Designing an antibody Fv against a Pedobacter BON domain protein

The target is a BON domain-containing protein from Pedobacter sp. PACM 27299, and the sequence here may be just one domain of it. The site spans a helix face, a neighboring strand and the end of the chain.

Target sequence: MKTDEEIRKEVILAIQGEPILNQTELNVVVKDGIVTMMGTVNSSSKKFSAWRIAAGIQSVRAVELEIIVLPALNVNKGDDIKRFF

Starting Fv: VH: DVQLQESGPSLVKPSQTLSLTCSVTGDSITRRLSSWIRKFPGNRLEYMGYVLPDGVTYYNPSLKSRISITRDTSKNQYYLDLNSVTTEDTATYYCANGSLRYWGQGTLVTVSA VL: DIVLTQSPATLSVTPGNSVSLSCRASQSIPPMLHWYQQKSHESPRLLIKYVKALASGIPSRFRGRGRGTRFRLSINSVETEDFGMYFCQQDFDDFYTFGGGTKLEIK

Binder residues carry the label VH or VL, and unlabelled residues belong to the target. Numbering runs sequentially along each chain. The target's helix presents S44, K47, F48 and W51, its strand mixes acidic and hydrophobic residues from V63 to L70, and its tail ends at F85. All structures and binding effects described here are predicted by computation, and none is measured.

Each trial makes one or more swaps in the current lead, which at first is the starting Fv.

Trial 1. Q: What does VH L33→I do in CDR-H1? A: Predicted binding is about the same, and the swap is not kept. Leucine makes a backbone hydrogen bond to E66 and rests against I68. Isoleucine, its beta-branched isomer, does both and also packs against E66, with no evident benefit.

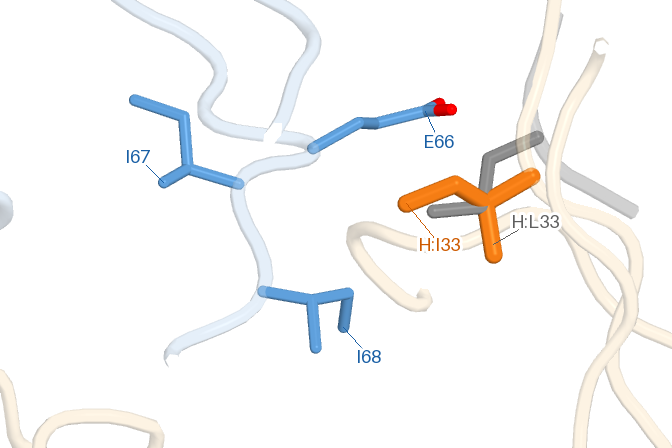
VH L33→I beside E66, I67 and I68, with the old side chain gray, the new one orange and target residues blue. These views use one predicted model apiece and draw its polar contacts as dashes; a bond that most other predictions lack is treated as absent in the text.

Trial 2. Q: How does VH R101→N in CDR-H3 fare? A: It is computed to be roughly neutral, so the current lead stays. The salt bridge to E64 becomes a hydrogen bond, and VH Y58 picks up I68. A neutral polar partner for E64 seems sufficient in this setting.

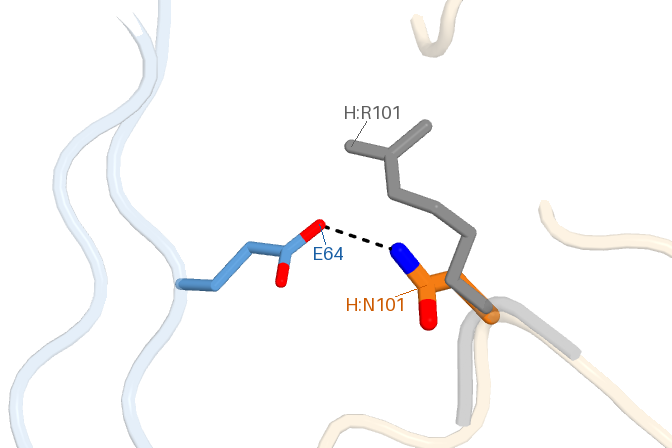
VH R101→N beside E64.

Trial 3. Q: What follows from VH S34→W + VH G98→Y + VL M32→F + VL F92→W? A: The set is predicted to strengthen binding and becomes the current lead. In CDR-H3, VH Y98 lies against E66, which glycine only grazes. In CDR-L1, VL F32 keeps methionine's contacts with K47 and F48 and also reaches L65, spanning helix and strand. VL W92 preserves the packing and backbone hydrogen bond at S44, while VH 34 has no stable target contact in either form. The pose shifts, bringing VH L52 onto I68 and taking VH Y58 off L70. Larger aromatic rings may fill the interface better, but no single swap can take the credit.

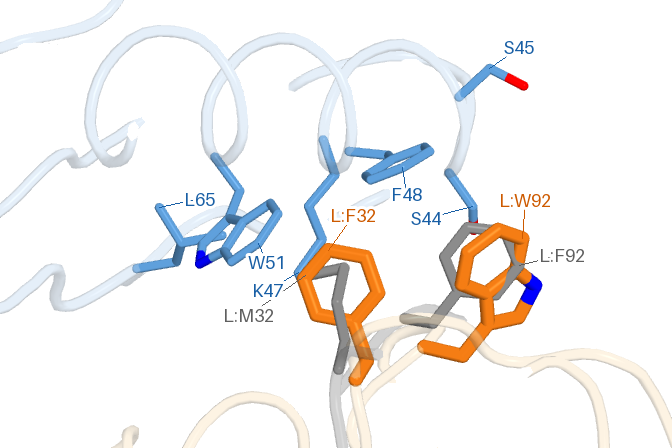
VL M32→F and VL F92→W with S44, K47, F48, W51 and L65.

Trial 4. Q: What is the effect of VH Y58→D in CDR-H2? A: It is expected to hurt, and tyrosine stays. In the current lead the ring lies against R83 and F85, whereas aspartate finds no lasting partner. The Fv moves and VL W92 gains F48, which apparently does not make up for the lost hold on the tail.

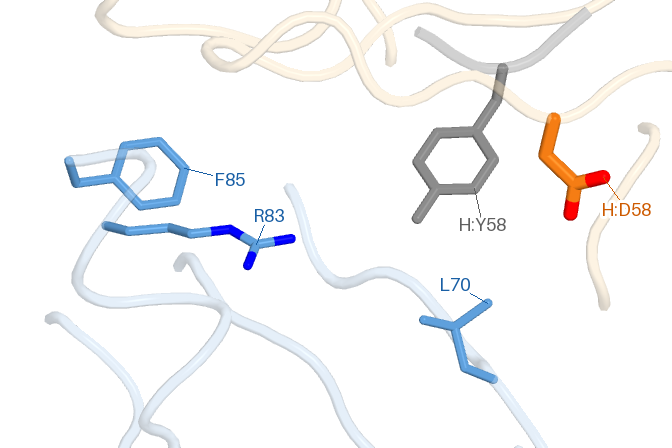
VH Y58→D near L70, R83 and F85.

Trial 5. Q: What happens with VL F32→Q? A: The predicted loss is large, and the swap is dropped. Phenylalanine sits against K47, F48 and L65; with glutamine, the Fv cannot be placed reliably on the target. There are no new contacts to interpret, but a polar amide is plausibly a poor substitute for a ring on this largely nonpolar patch.

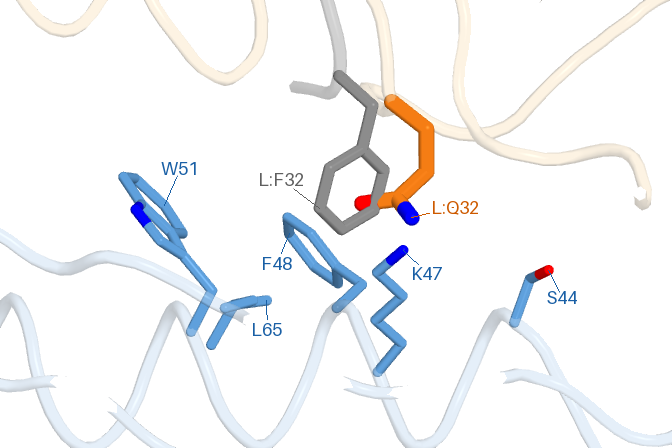
VL F32→Q with K47, F48, W51 and L65.

Trial 6. Q: How does VH L33→D + VH R101→G + VL D94→T + VL Y96→V turn out? A: It is predicted to weaken binding greatly, so the current lead stands. VH D33 makes a backbone hydrogen bond to E66, but gives up I68 and puts a negative charge beside that glutamate. VH G101 loses the E64 salt bridge. In CDR-L3, VL T94 trades I68 for packing and a hydrogen bond to the V69 backbone, and VL V96 loses a faint contact with F85. The shifted pose adds some hydrogen bonds but separates VH Y98 from E66 and VH S99 from E64. Repulsion and lost partners along the acidic strand are likely contributors.

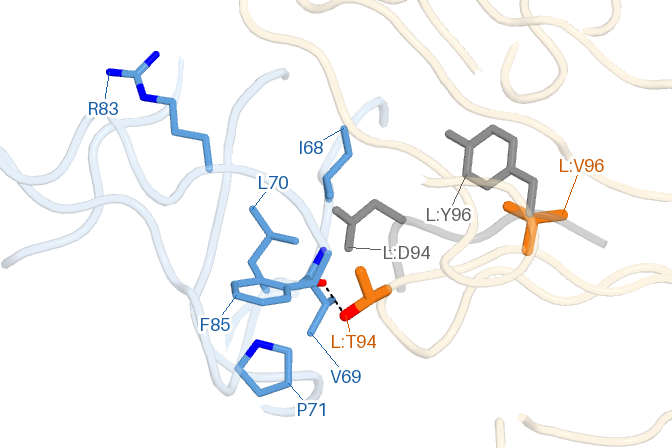
VL D94→T and VL Y96→V near I68, V69, L70 and F85.

Trial 7. Q: What does VH D54→G + VL D94→N do? A: The pair is computed to be favorable, and both swaps join the current lead. Aspartate at VH 54 in CDR-H2 has no stable contact, whereas glycine forms a backbone-to-backbone hydrogen bond with F84. VL N94 leaves I68 to lie against V69 and hydrogen bond to its backbone. As the pose adjusts, VH L52 gains F84 and F85, and VH L33 meets F85 while VH Y58 leaves it. Glycine's flexibility may let the loop approach the tail, and asparagine can donate a hydrogen bond where aspartate cannot. Both also remove negative charge, and their contributions cannot be separated.

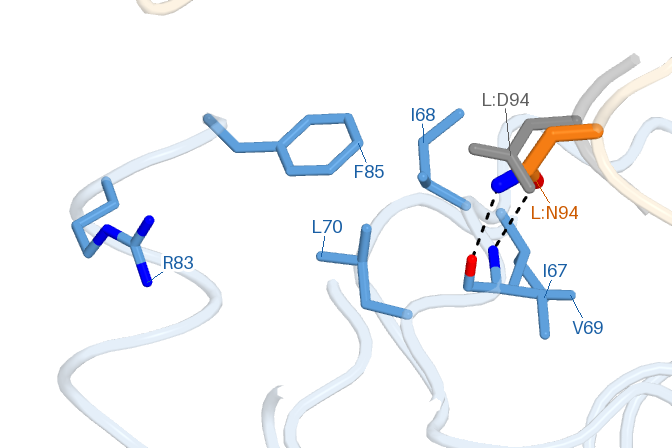
VL D94→N beside I68, V69 and L70.

Trial 8. Q: What comes of VH R32→I + VH L52→F + VH R101→E + VL D91→P? A: A large loss is predicted, and none of the swaps is kept. VH I32 exchanges a salt bridge with E66 for packing against M38 and E66. VH E101 replaces the salt bridge to E64 with a close pair of negative charges. VH F52 adds T40 to leucine's contacts, and VL P91 retains the backbone hydrogen bond to K47, though VL W92 loses its bond to S44. The poorer charge match probably outweighs the added packing.

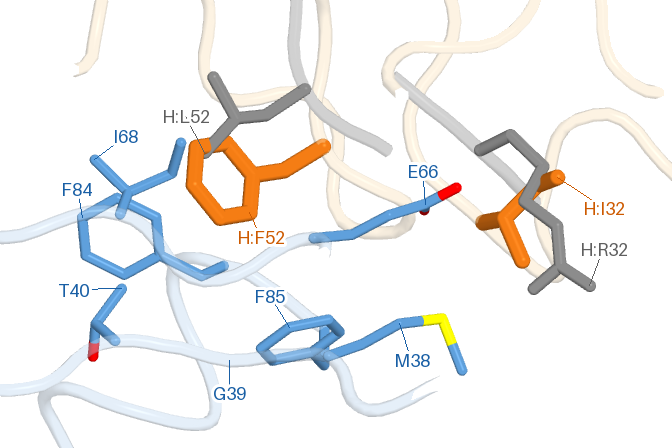
VH L52→F and VH R32→I with M38, T40, E66, I68, F84 and F85.

Trial 9. Q: How does VH G54→R + VH V56→D + VL F32→S + VL D91→L fare? A: It is computed to be strongly unfavorable and is set aside. In the current lead, VH G54 and VH V56 engage F84, VL F32 touches K47, F48, W51 and L65, and VL D91 makes a backbone hydrogen bond to K47. The variant yields no trustworthy arrangement to compare. Losing the VL F32 ring echoes trial 5, although the other swaps may also matter.

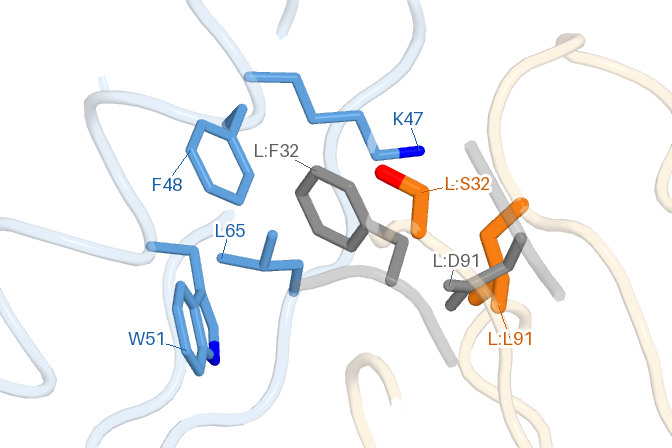
VL F32→S and VL D91→L with K47, F48, W51 and L65.

Trial 10. Q: What does VH L33→I do in the current lead? A: Here it is predicted to improve binding, and it is carried forward. Isoleucine keeps E66 and I68, touches F84 in place of F85, and restores a backbone hydrogen bond to E66. VH R32 now packs against E66 and VH P53 against F84, while VH L52 leaves F85 and VH V56 leaves F84. The same swap is neutral in trial 1, so its value seems to depend on the surroundings that the intervening swaps create.

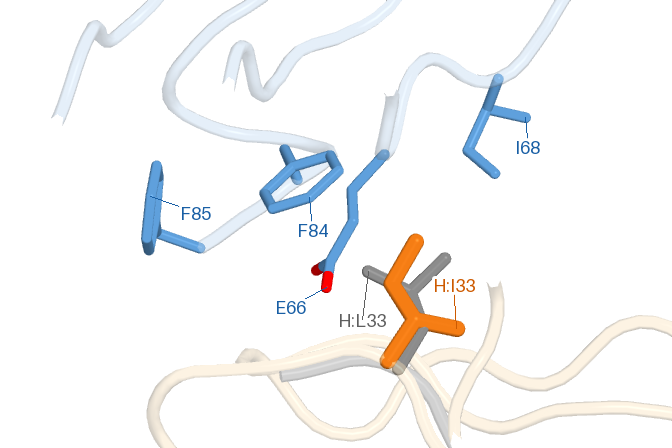
VH L33→I among E66, I68, F84 and F85.

Trial 11. Q: What is the result of VH R32→K + VL Y50→D? A: The pair is expected to hurt badly and is not adopted. Lysine lies against E66 as arginine does. In CDR-L2, VL D50 keeps contact with W51 and adds a hydrogen bond to it, but loses V63. Elsewhere, VH I33 and VH P53 come off F84, and VH Y58 off L70. A small charged group may be unable to replace tyrosine's broad surface, though the lysine could share the blame.

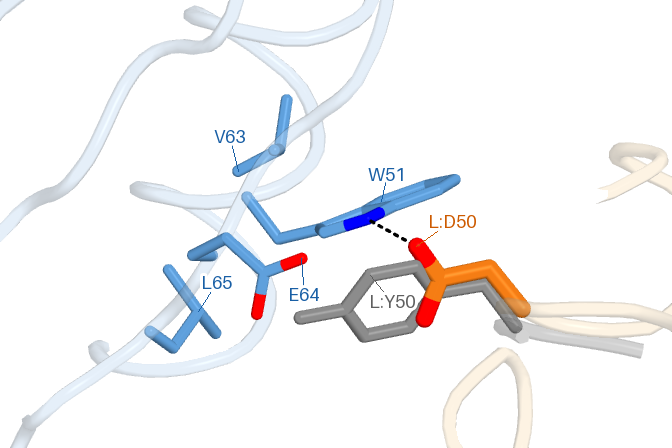
VL Y50→D near W51, V63, E64 and L65.

Trial 12. Q: What happens with VH Y50→D in CDR-H2? A: It is predicted to impair binding, so tyrosine remains. The ring rests on I68, which aspartate hardly reaches. VH G54 loses its hydrogen bond to F84, and VL N94 its bond to V69. A salt bridge appears between VL D91 and K47, as does a hydrogen bond between VH N97 and E66, yet these seem not to compensate. Nonpolar cover for I68 may help hold neighboring contacts in place.

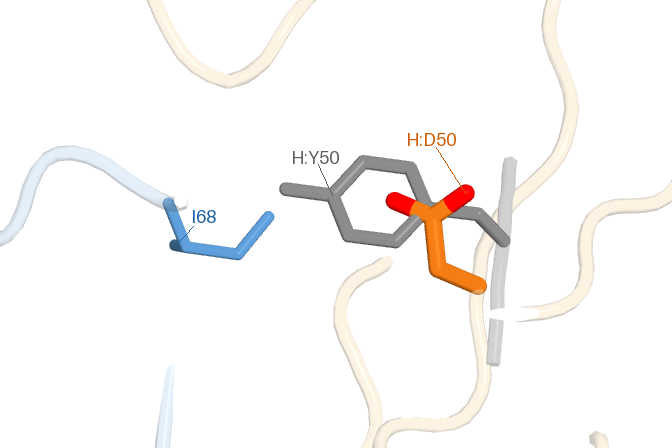
VH Y50→D beside I68.

Trial 13. Q: How does VH Y58→L + VL Y50→E turn out? A: Predicted binding is much weaker, and the current lead is unchanged. VH L58 gives up L70 and only brushes I68. VL E50 keeps W51 and V63 and adds a hydrogen bond to the V63 backbone, so its own contacts do not explain the loss. VH R32 slips from E66, and VH I33 and VH P53 from F84. The cost may lie in this lost packing or in bringing another acid near the acidic strand.

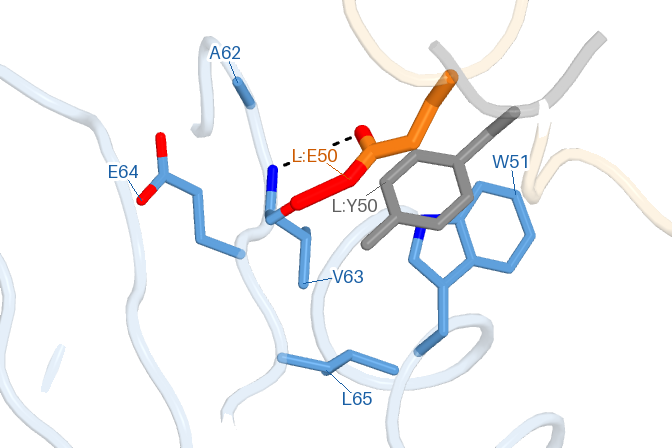
VL Y50→E with W51, V63 and E64.

Trial 14. Q: What follows from VH G54→N + VH Y98→G + VL P31→A + VL W92→F? A: The set brings a large predicted loss and is discarded. VH N54 lacks the backbone bond to F84, and VH G98 loses I68 and scarcely meets E66. VL A31 keeps W51 but not F48, while VL F92 touches S44 without the hydrogen bond. The pose shifts and a few contacts form, including a hydrogen bond from VH R32 to T36. Loosening helix, strand and tail together probably costs more than these return.

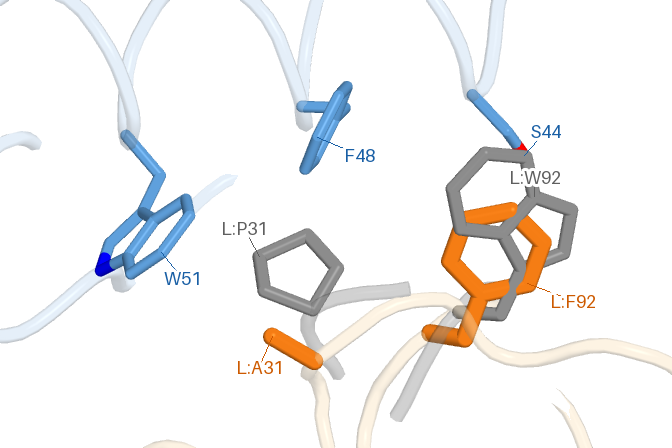
VL W92→F and VL P31→A with S44, F48 and W51.

Trial 15. Q: What does VH R31→Y + VH R101→H + VL Y50→V + VL W92→R do? A: It is predicted to impair binding severely and is not kept. VH 31 only skims M38 either way, and VH H101 replaces the E64 salt bridge with a hydrogen bond and packing. VL V50 loses V63, and VL R92 gives up the hold on S44 for glancing contacts. The hydrogen bonds from VH G54 to F84 and VH S99 to E64 also disappear. Since trial 2 tolerates losing that salt bridge, the missing VL aromatics are plausible causes, though neither is tested alone.

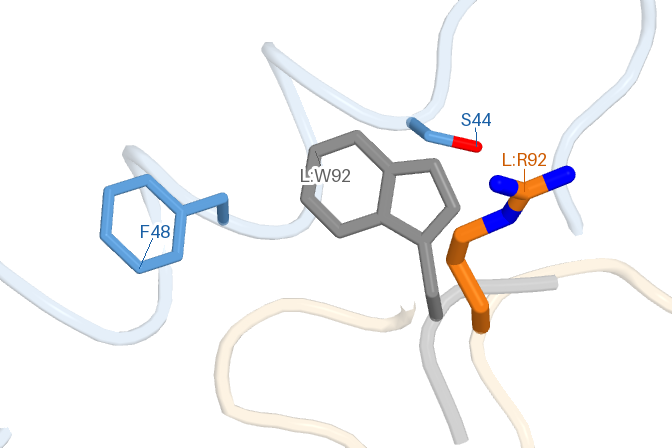
VL W92→R near S44 and F48.

The best design overall comes from trial 10 and carries VH L33→I + VH S34→W + VH D54→G + VH G98→Y + VL M32→F + VL F92→W + VL D94→N. It is predicted to bind far better than the starting Fv, and its interface is modelled with confidence.

Final Fv: VH: DVQLQESGPSLVKPSQTLSLTCSVTGDSITRRIWSWIRKFPGNRLEYMGYVLPGGVTYYNPSLKSRISITRDTSKNQYYLDLNSVTTEDTATYYCANYSLRYWGQGTLVTVSA VL: DIVLTQSPATLSVTPGNSVSLSCRASQSIPPFLHWYQQKSHESPRLLIKYVKALASGIPSRFRGRGRGTRFRLSINSVETEDFGMYFCQQDWDNFYTFGGGTKLEIK

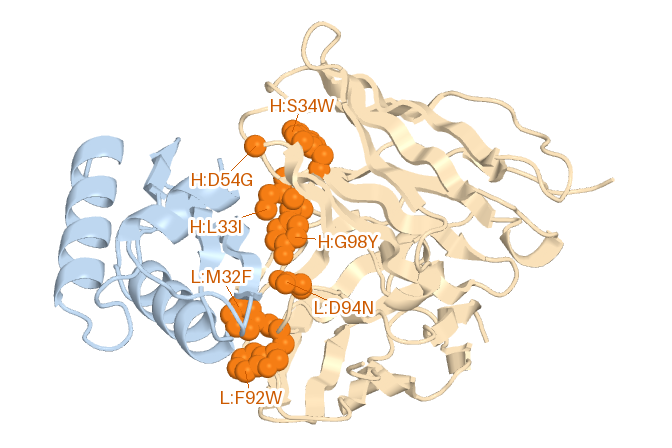
The whole final complex, with the target pale blue, the binder pale orange and side chains that differ from the start as orange spheres.

What does this target want from a binder? On the helix, the predictions favor rings and nonpolar surface: VL F32 against K47, F48, W51 and nearby L65, VL P31 on F48 and W51, VL Y50 across W51 and V63, and VL W92 at S44. The evidence is most direct for VL F32, since the others change only in groups.

Along the strand, they favor hydrophobic or aromatic cover for I68 from VH I33, VH Y50, VH L52 and VH Y98, with VH Y58 on L70. Polar or positive partners suit the glutamates, with VH S99 and VH R101 at E64 and VH R32 at E66, while the neutral amide of VL N94 meets the V69 backbone. At the tail, they favor glycine at VH 54, bonded to the F84 backbone, with VH L52 and VH P53 packed alongside.

The predictions argue against placing acids beside E64 or E66, and against replacing interface aromatics with small or polar side chains, even when the swap adds a hydrogen bond.